Review of a nanobody series against an FAD-binding FR-type domain

The surface covered by this nanobody was a patchwork of helix, strand and loop, with leucines and a proline set among acidic side chains and arginines. It belonged to an FAD-binding FR-type domain-containing protein from Acidimicrobiia. All structures and outcomes described here were computed, and none was confirmed by experiment.

Target sequence: MADDDDLKARLLAVRKPPPAFEEVRVAEHVELTSRMLRVTLEGDVLRRIEIDQPAMSVRFVVPWPGDELELPEWNGNEFLLADGSRPALRTFTPLRHDAASGRLDLEIVRHEGGAVSNWAETAARGSAAALSGPGVGYEFPADASRLLVFGDETALPAVGQLIDMAPADLVLDIHAEVIRADARLDLGARLIDSVTWYETPSGATPGGRLADRMGELDELPGDTHVWAAGEASSVQRIRNHLFKSLGVERSRGTVRGYWKPARH

Starting nanobody (VHH, 118 residues): EVQLVESGGGLVQPGGSLTLSCAASGFTFRFLAMAWYRQAPGKKRELVAAIARNGATNYMDSVKGRFTISRDNAKNSVYLQMNSLRAEDTAVYYCARRYVYGGEVDSWGQGTLVTVSS

A model of the two together, with the target as the first chain:
Amino acid sequence: MADDDDLKARLLAVRKPPPAFEEVRVAEHVELTSRMLRVTLEGDVLRRIEIDQPAMSVRFVVPWPGDELELPEWNGNEFLLADGSRPALRTFTPLRHDAASGRLDLEIVRHEGGAVSNWAETAARGSAAALSGPGVGYEFPADASRLLVFGDETALPAVGQLIDMAPADLVLDIHAEVIRADARLDLGARLIDSVTWYETPSGATPGGRLADRMGELDELPGDTHVWAAGEASSVQRIRNHLFKSLGVERSRGTVRGYWKPARH
Amino acid sequence: EVQLVESGGGLVQPGGSLTLSCAASGFTFRFLAMAWYRQAPGKKRELVAAIARNGATNYMDSVKGRFTISRDNAKNSVYLQMNSLRAEDTAVYYCARRYVYGGEVDSWGQGTLVTVSS
């Protein structure tokens, strides 16, 4: 049926429910690039959380078009609305946080047909939404001198946080994929870091260039750890190559799916 | 309102030392990266040193080993210790509050002048 890791993940999900959703409202909305919106949220829940690691996560819910906001509830397996339907829910990297003012930034990639991204295009000051989290972020390994980083557009904010919080002697080797050059963000790379930008081929799902780059490795040097995040199928290819083809220890890699192409 | 107030600038001979201070208010200081920038006459403003909210630092190459950035979260202050000063260090020095990643600056101080002259 499922391997040991899959079974373990399912058991952990059943034992610890995620935090309940709490209401927030839009305070500001800013276009960063043609592909990225920054939304500043405010709400009392934001006075009570801590954002103290890079690449933490929050669950974010917006109303479906034409509906008022409804806070979904955990049923032991997933968050659902009262009628049993699924909410418009996406996971994001929590960015600038101010507990004193109860404010938090998210950065939302502009996807055609995405419920959260469509909402974000028209959201105004006072628009209601809901937030759950944060989830655990990334802890830098003590035994690495190099971190090999893979991220698509949805992971760029997290990659920027990795740079901002990285130990001074940890070198980041960053591979970032965007659909076009004007979607690149200033990640704040240090002089010791490197950033290689890739463009998604026309009509392709983002992340393939990152998976191809991982697949070109015949080994991973012993002082190197891997962090990867983005589209689910591409990061699964990265996970398979790293842990199965190369046989790298699980402790040396963090690979997370942030999104899947829409299909219901 | 966010305020960043620099102090400690002045005239110093080459090889001398200065300590710049920046007092911050109007935000939760411990959650944001802070930096010092400088701007010499006729030049673009450039990053000198940055300190992340977790205390990690980085420096421009020409000041490594001579300058030290530090922060005191209890006093909402960031400092720049400048040693072995050179004529090319002459500039207006600005305290800055950085966004949580990238090169974006959220807020600037008004600046303090450092003149290194023999």

Numbering runs sequentially along each chain and follows no antibody scheme. In each round, replacements were made in the parent, meaning the best nanobody up to that point, and the variant was compared with it.

Round 1. The binding prediction for lysine in place of Phe31 was a gain. In CDR1, the phenylalanine had only grazed target His97, and the lysine found no consistent partner. Elsewhere, binder Arg53 lost a hydrogen bond to the backbone of target Ile51, and binder Asn54 and Tyr99 stopped resting against target Met165 and Asp105, respectively. Lysine generally suits an exposed position better than an aromatic ring does, but the contacts did not explain the gain. Lys31 was carried forward.

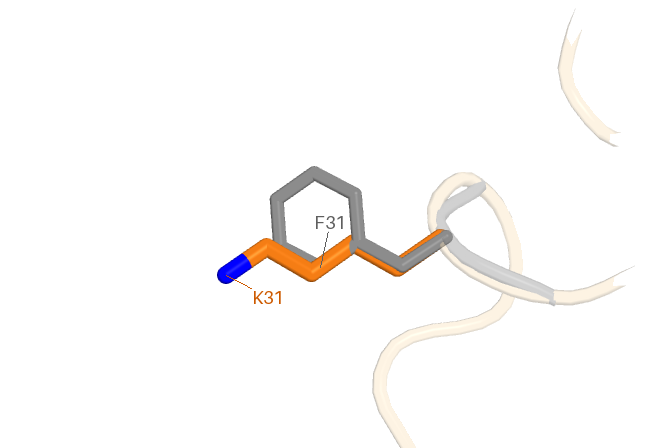
Lysine (orange) in place of Phe31 (gray), with the old binder laid onto the new pose and no target residue (blue in close-ups) near enough to be drawn. Only one of the repeated predictions is pictured each time, with dashes for its possible hydrogen bonds; some don't hold up in repeat predictions, and the text doesn't count them.

Round 2. When asparagine was introduced in place of Gly102, predicted binding was weakened. The CDR3 glycine had lain lightly against the target loop of Asp186, Leu187 and Gly188. The variant could not be placed reliably on the target, so it was unclear whether the amide fitted poorly there or altered the shape of CDR3. The parent kept its glycine.

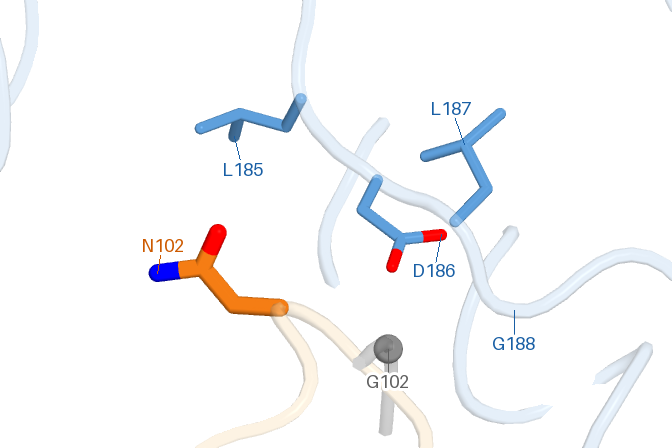
Asparagine in place of Gly102, with target Leu185, Asp186, Leu187 and Gly188.

Round 3. With asparagine in place of Glu104, the modelling showed looser binding. This CDR3 glutamate had formed a salt bridge with Arg38 on a target strand. No trustworthy pose emerged for the variant, but a shorter, neutral amide cannot supply the same charge pairing, which was a plausible reason for the loss. Glu104 stayed.

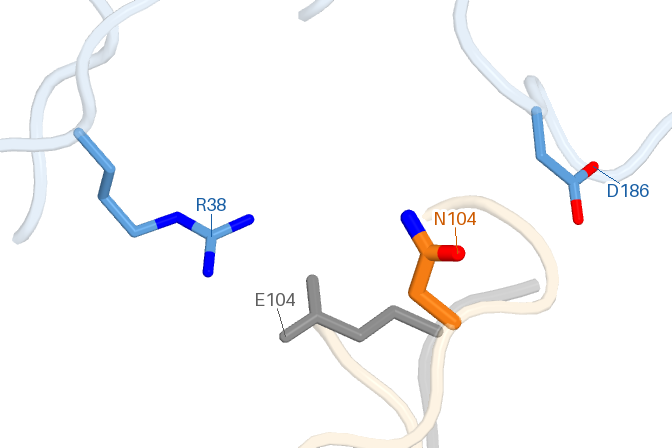
Asparagine in place of Glu104, with target Arg38 and Asp186.

Round 4. Relative to the parent, histidine in place of Val100 was predicted to strongly disfavor complex formation. The valine, also in CDR3, had nestled against target Leu95 and Arg96. The position of the variant on the target was too uncertain for its contacts to be read. A larger, more polar ring probably suited this spot less well than a compact hydrocarbon, and Val100 was retained.

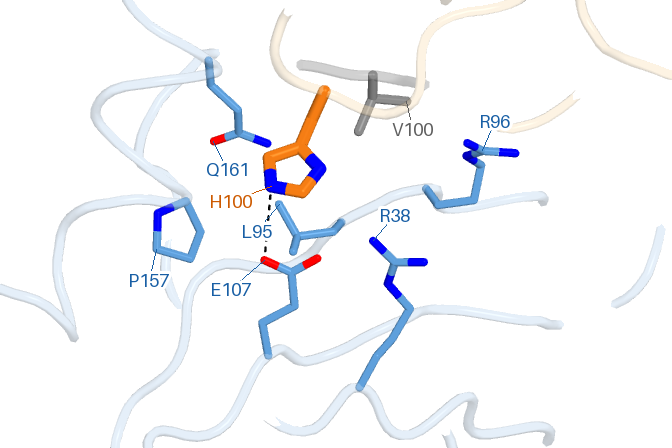
Histidine in place of Val100, with target residues including Leu95, Arg96, Glu107 and Pro157.

Round 5. For tyrosine in place of Arg98 together with histidine in place of Gly102, the computed result was a large gain in binding. Neither residue at binder position 98 held a lasting contact with the target. Where the glycine had only skimmed the surface, His102 hydrogen-bonded to target Glu107, lay against that residue and target Leu185, and made a backbone-to-backbone hydrogen bond with target Asp186. The pose shifted, bringing binder Val100 against target Gly188 and binder Tyr101 against target Leu156 and Leu185. Binder Arg97 no longer sat near the like charge of target Arg96, while binder Tyr99 lost its hydrogen bond and packing with target Arg38. The histidine offered the more visible explanation, but removing the charge at position 98 or reshaping CDR3 may also have mattered, and neither replacement was tested alone. Both entered the parent.

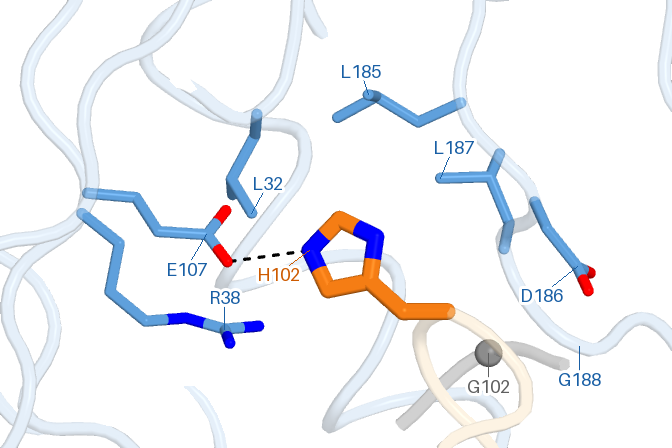
Histidine in place of Gly102, with target residues including Arg38, Glu107, Leu185 and Asp186.

Round 6. When glutamate was put in place of Tyr99, modelled binding was greatly weakened. The CDR3 tyrosine had leaned on target Arg96, and the variant gave no dependable pose. Although an acid might seem a natural partner for arginine, the result suggested that this position needed the broad face of a ring more than an opposite charge. The replacement was dropped.

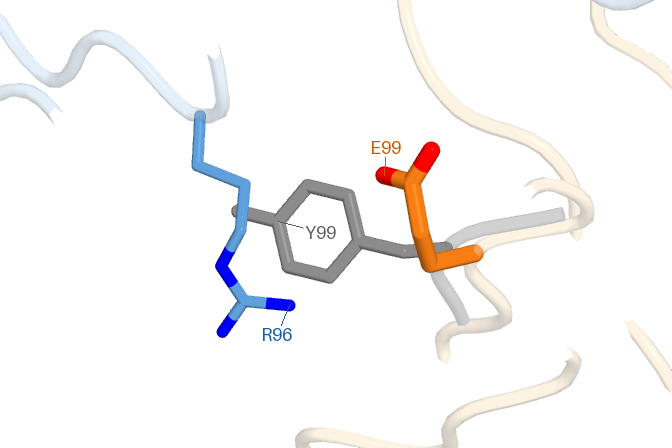
Glutamate in place of Tyr99, with target Arg96.

Round 7. With phenylalanine in place of Tyr99, predicted binding held about steady. The phenylalanine lay against target Arg96 as the tyrosine had. Taken with the glutamate result, this implied that the aromatic ring did the work and that the hydroxyl was dispensable in this pose. The parent kept Tyr99.

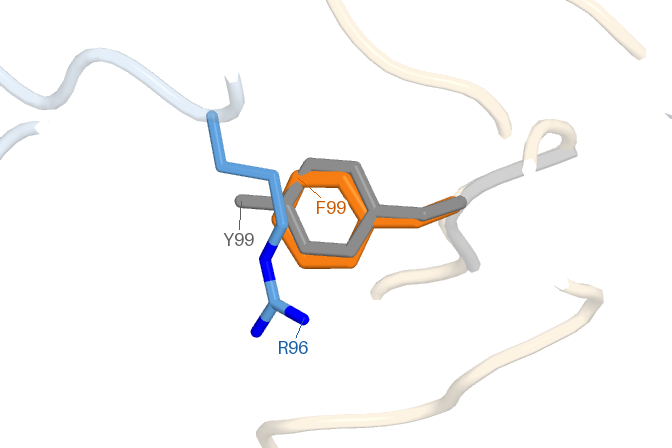
Phenylalanine in place of Tyr99, with target Arg96.

Round 8. Compared with the parent, glycine in place of Asn54 appeared in the prediction to strongly favor complex formation. The CDR2 asparagine had hydrogen-bonded to the backbone of target Ile163 and Ala166. The glycine instead used its own backbone to bond with the backbone of target Asp164 and Ala168. Its neighbours also closed in on target Asp164: binder Ala52 settled against it, and binder Arg53 gained main-chain hydrogen bonds to it. Glycine's small size and conformational freedom probably let the loop approach the end of the target helix more closely. Gly54 was carried forward.

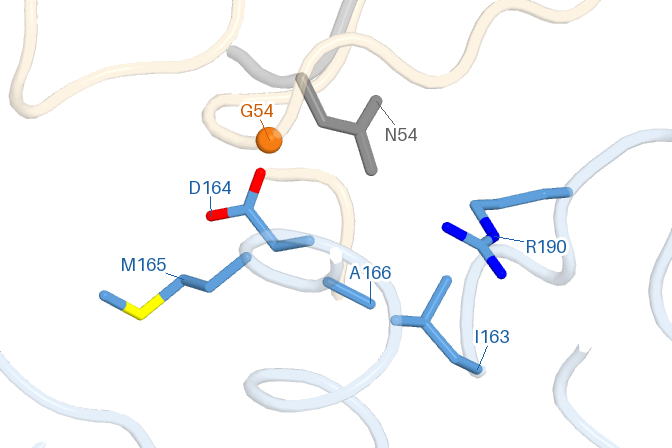
Glycine in place of Asn54, with target Ile163, Asp164, Met165, Ala166 and Arg190.

Round 9. The binding prediction for asparagine in place of Arg53 was a loss. Both residues made the same main-chain hydrogen bonds from CDR2 to target Asp164, and both rested against target Asp164 and Met165. The contacts therefore did not account for the difference, though arginine's length or its charge near an acidic surface may have contributed. Arg53 stayed.

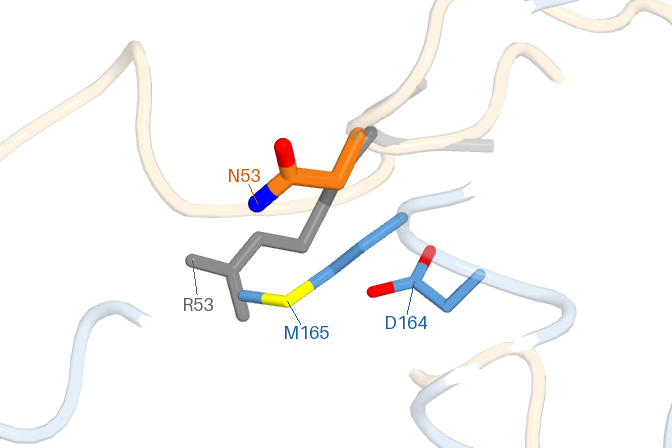
Asparagine in place of Arg53, with target Asp164 and Met165.

Round 10. When threonine was introduced in place of Ala52, computed binding was left essentially unchanged. The threonine preserved the alanine's contact with target Asp164, added a hydrogen bond to that residue's backbone and reached target Arg190. This CDR2 position evidently had some room, but the cost of taking a hydroxyl out of water may have offset the added contacts. The parent retained Ala52.

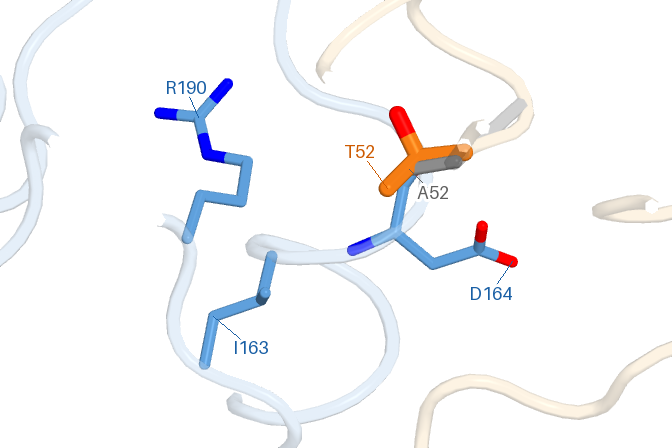
Threonine in place of Ala52, with target Ile163, Asp164 and Arg190.

Round 11. With histidine in place of Arg53, the prediction was for looser binding. The main-chain bonds to target Asp164 and the packing against target Asp164 and Met165 all survived, and binder Lys31 even gained a contact with target Asp52. As with asparagine, a shorter and largely neutral side chain fell short for no reason apparent in the contacts. The parent was unchanged.

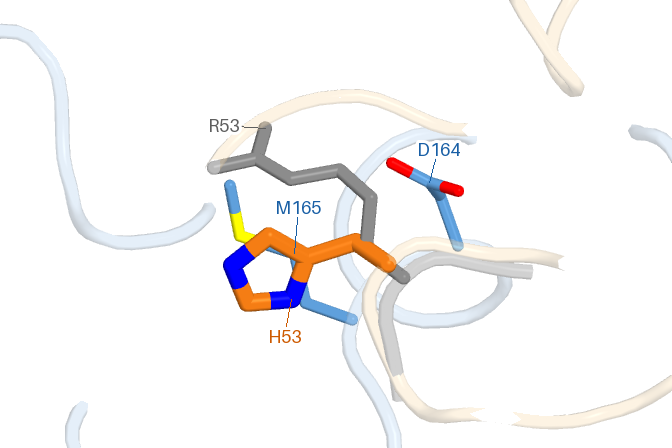
Histidine in place of Arg53, with target Asp164 and Met165.

Round 12. Relative to the parent, lysine in place of Arg53 was predicted to disfavor complex formation. It reproduced the arginine's contacts with target Asp164 and Met165 and added a salt bridge to the aspartate, so positive charge alone did not seem sufficient. All three replacements at this position lacked arginine's reach and flat guanidinium group, a possible explanation that the contacts did not establish. Arg53 was kept again.

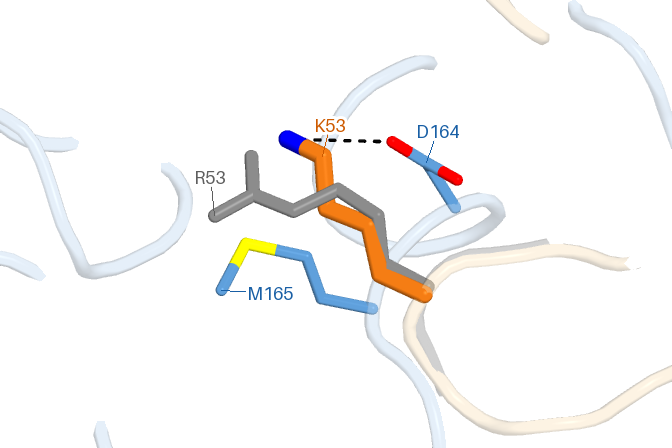
Lysine in place of Arg53, with target Asp164 and Met165.

Round 13. For asparagine in place of Ala33, the computed result was a large loss of binding. The CDR1 alanine had scarcely reached target Asp164, whereas the asparagine hydrogen-bonded to it. At the same time, binder Ala52 lost its packing against that aspartate and binder Arg53 lost its main-chain bonds to it. The larger side chain seemed to have won its bond at the expense of the close fit of CDR2. Ala33 remained.

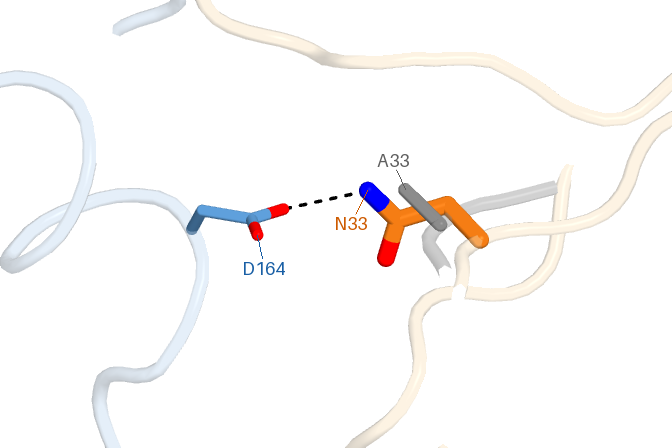
Asparagine in place of Ala33, with target Asp164.

Round 14. When leucine was put in place of Ala50, predicted binding was improved. The alanine, at the start of CDR2, had made no persistent contact, while the leucine extended to target Arg190 and Leu191. Binder Leu47, in the framework, also came against target Arg190, and binder Asn58 hydrogen-bonded to that arginine's backbone. Farther away, binder Arg30 gained a salt bridge with target Glu50. The leucine probably filled a gap beside the target leucine and the hydrocarbon stem of the arginine. Leu50 joined the parent.

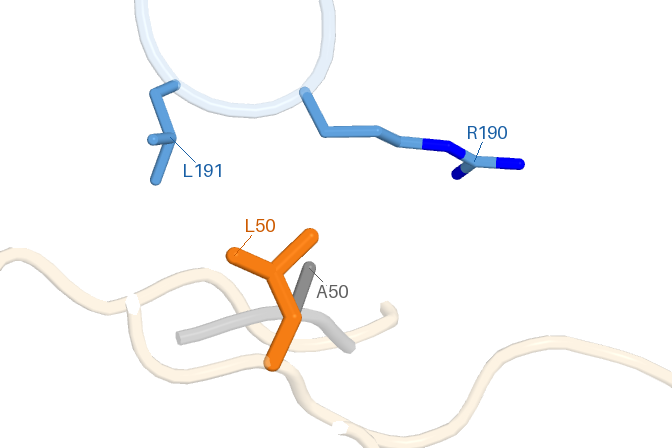
Leucine in place of Ala50, with target Arg190 and Leu191.

Round 15. With tryptophan in place of Val100, the modelling showed much looser binding. In this parent, the valine sat against target Asp164 and Leu191. The tryptophan still touched the aspartate but exchanged the leucine contact for packing and a hydrogen bond at target Gly188. Binder Ala56 gained a contact with target Arg190, yet binder Leu47 lost that arginine, and binder Leu50 lost both it and target Leu191. The bulky indole appeared to wedge the neighbouring patch apart, in keeping with the earlier result for histidine at this position. Val100 stayed.

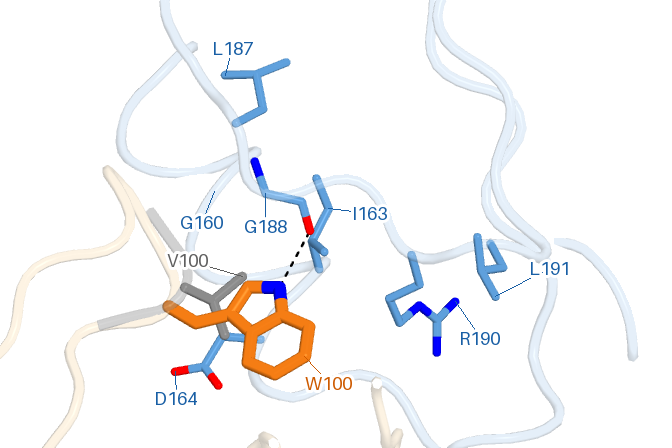
Tryptophan in place of Val100, with target residues including Asp164, Gly188, Arg190 and Leu191.

Round 16. Compared with the parent, glutamate in place of Asp106 was predicted to leave complex formation largely unaffected. The CDR3 aspartate had only brushed target Arg96, and the longer glutamate formed a salt bridge with it. That pairing may have added little because binder Glu104 already engaged the same arginine, or because water competed for the charges. The parent kept Asp106.

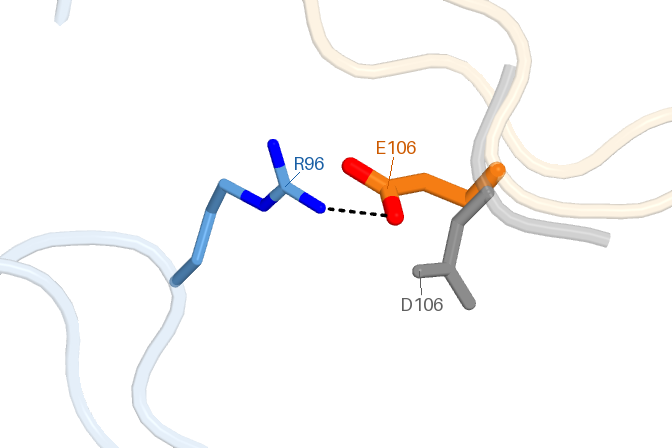
Glutamate in place of Asp106, with target Arg96.

The best design overall was the one from round 14, which carried Lys31, Leu50, Gly54, Tyr98 and His102. Its predicted binding was far better than that of the starting nanobody, and its interface was modelled with confidence.

Final sequence: EVQLVESGGGLVQPGGSLTLSCAASGFTFRKLAMAWYRQAPGKKRELVALIARGGATNYMDSVKGRFTISRDNAKNSVYLQMNSLRAEDTAVYYCARYYVYHGEVDSWGQGTLVTVSS

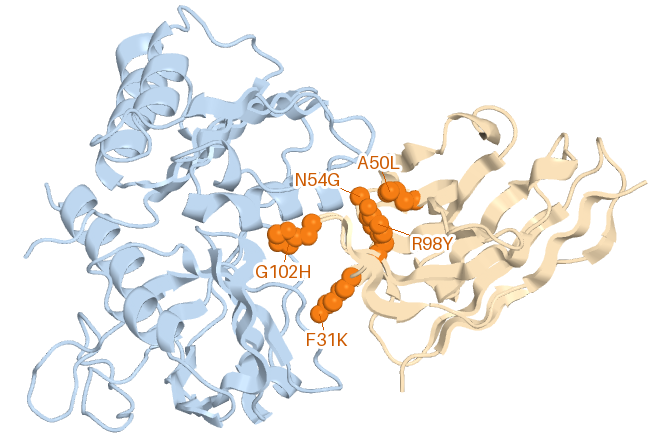
The whole final complex, with the target in pale blue, the binder in pale orange and the side chains that differ from the start as orange spheres.

In CDR3, the predictions favored a compact hydrophobic residue set among rings. Binder position 99 called for an aromatic side chain against target Arg96, with tyrosine and phenylalanine about equal, and position 100 for valine against target Asp164 and Leu191. Binder Tyr101 was never varied, but it lay among target Leu95, Leu156, Pro157, Gly160, Leu185 and Leu187 and hydrogen-bonded to target Glu107. Binder His102, favored as a pair with Tyr98, shared that glutamate, while the acid of binder Glu104 bridged target Arg38 and Arg96.

Around target Asp164, the predictions favored a close backbone approach, with the binder offering glycine at 54, arginine specifically at 53, alanine at 33 and alanine or threonine at 52. They also preferred leucine at binder position 50 to cover target Arg190 and Leu191, and lysine over phenylalanine at 31, which in the final complex joined binder Arg30 in pairing with target Glu50.

The choices to avoid in the binder, according to the predictions, were bulky rings at 100, glutamate at 99, asparagine at 33, 102 or 104, and asparagine, histidine or lysine at 53. An added hydrogen bond or salt bridge was no assurance of better predicted binding, least of all when the side chain making it displaced its neighbours' contacts.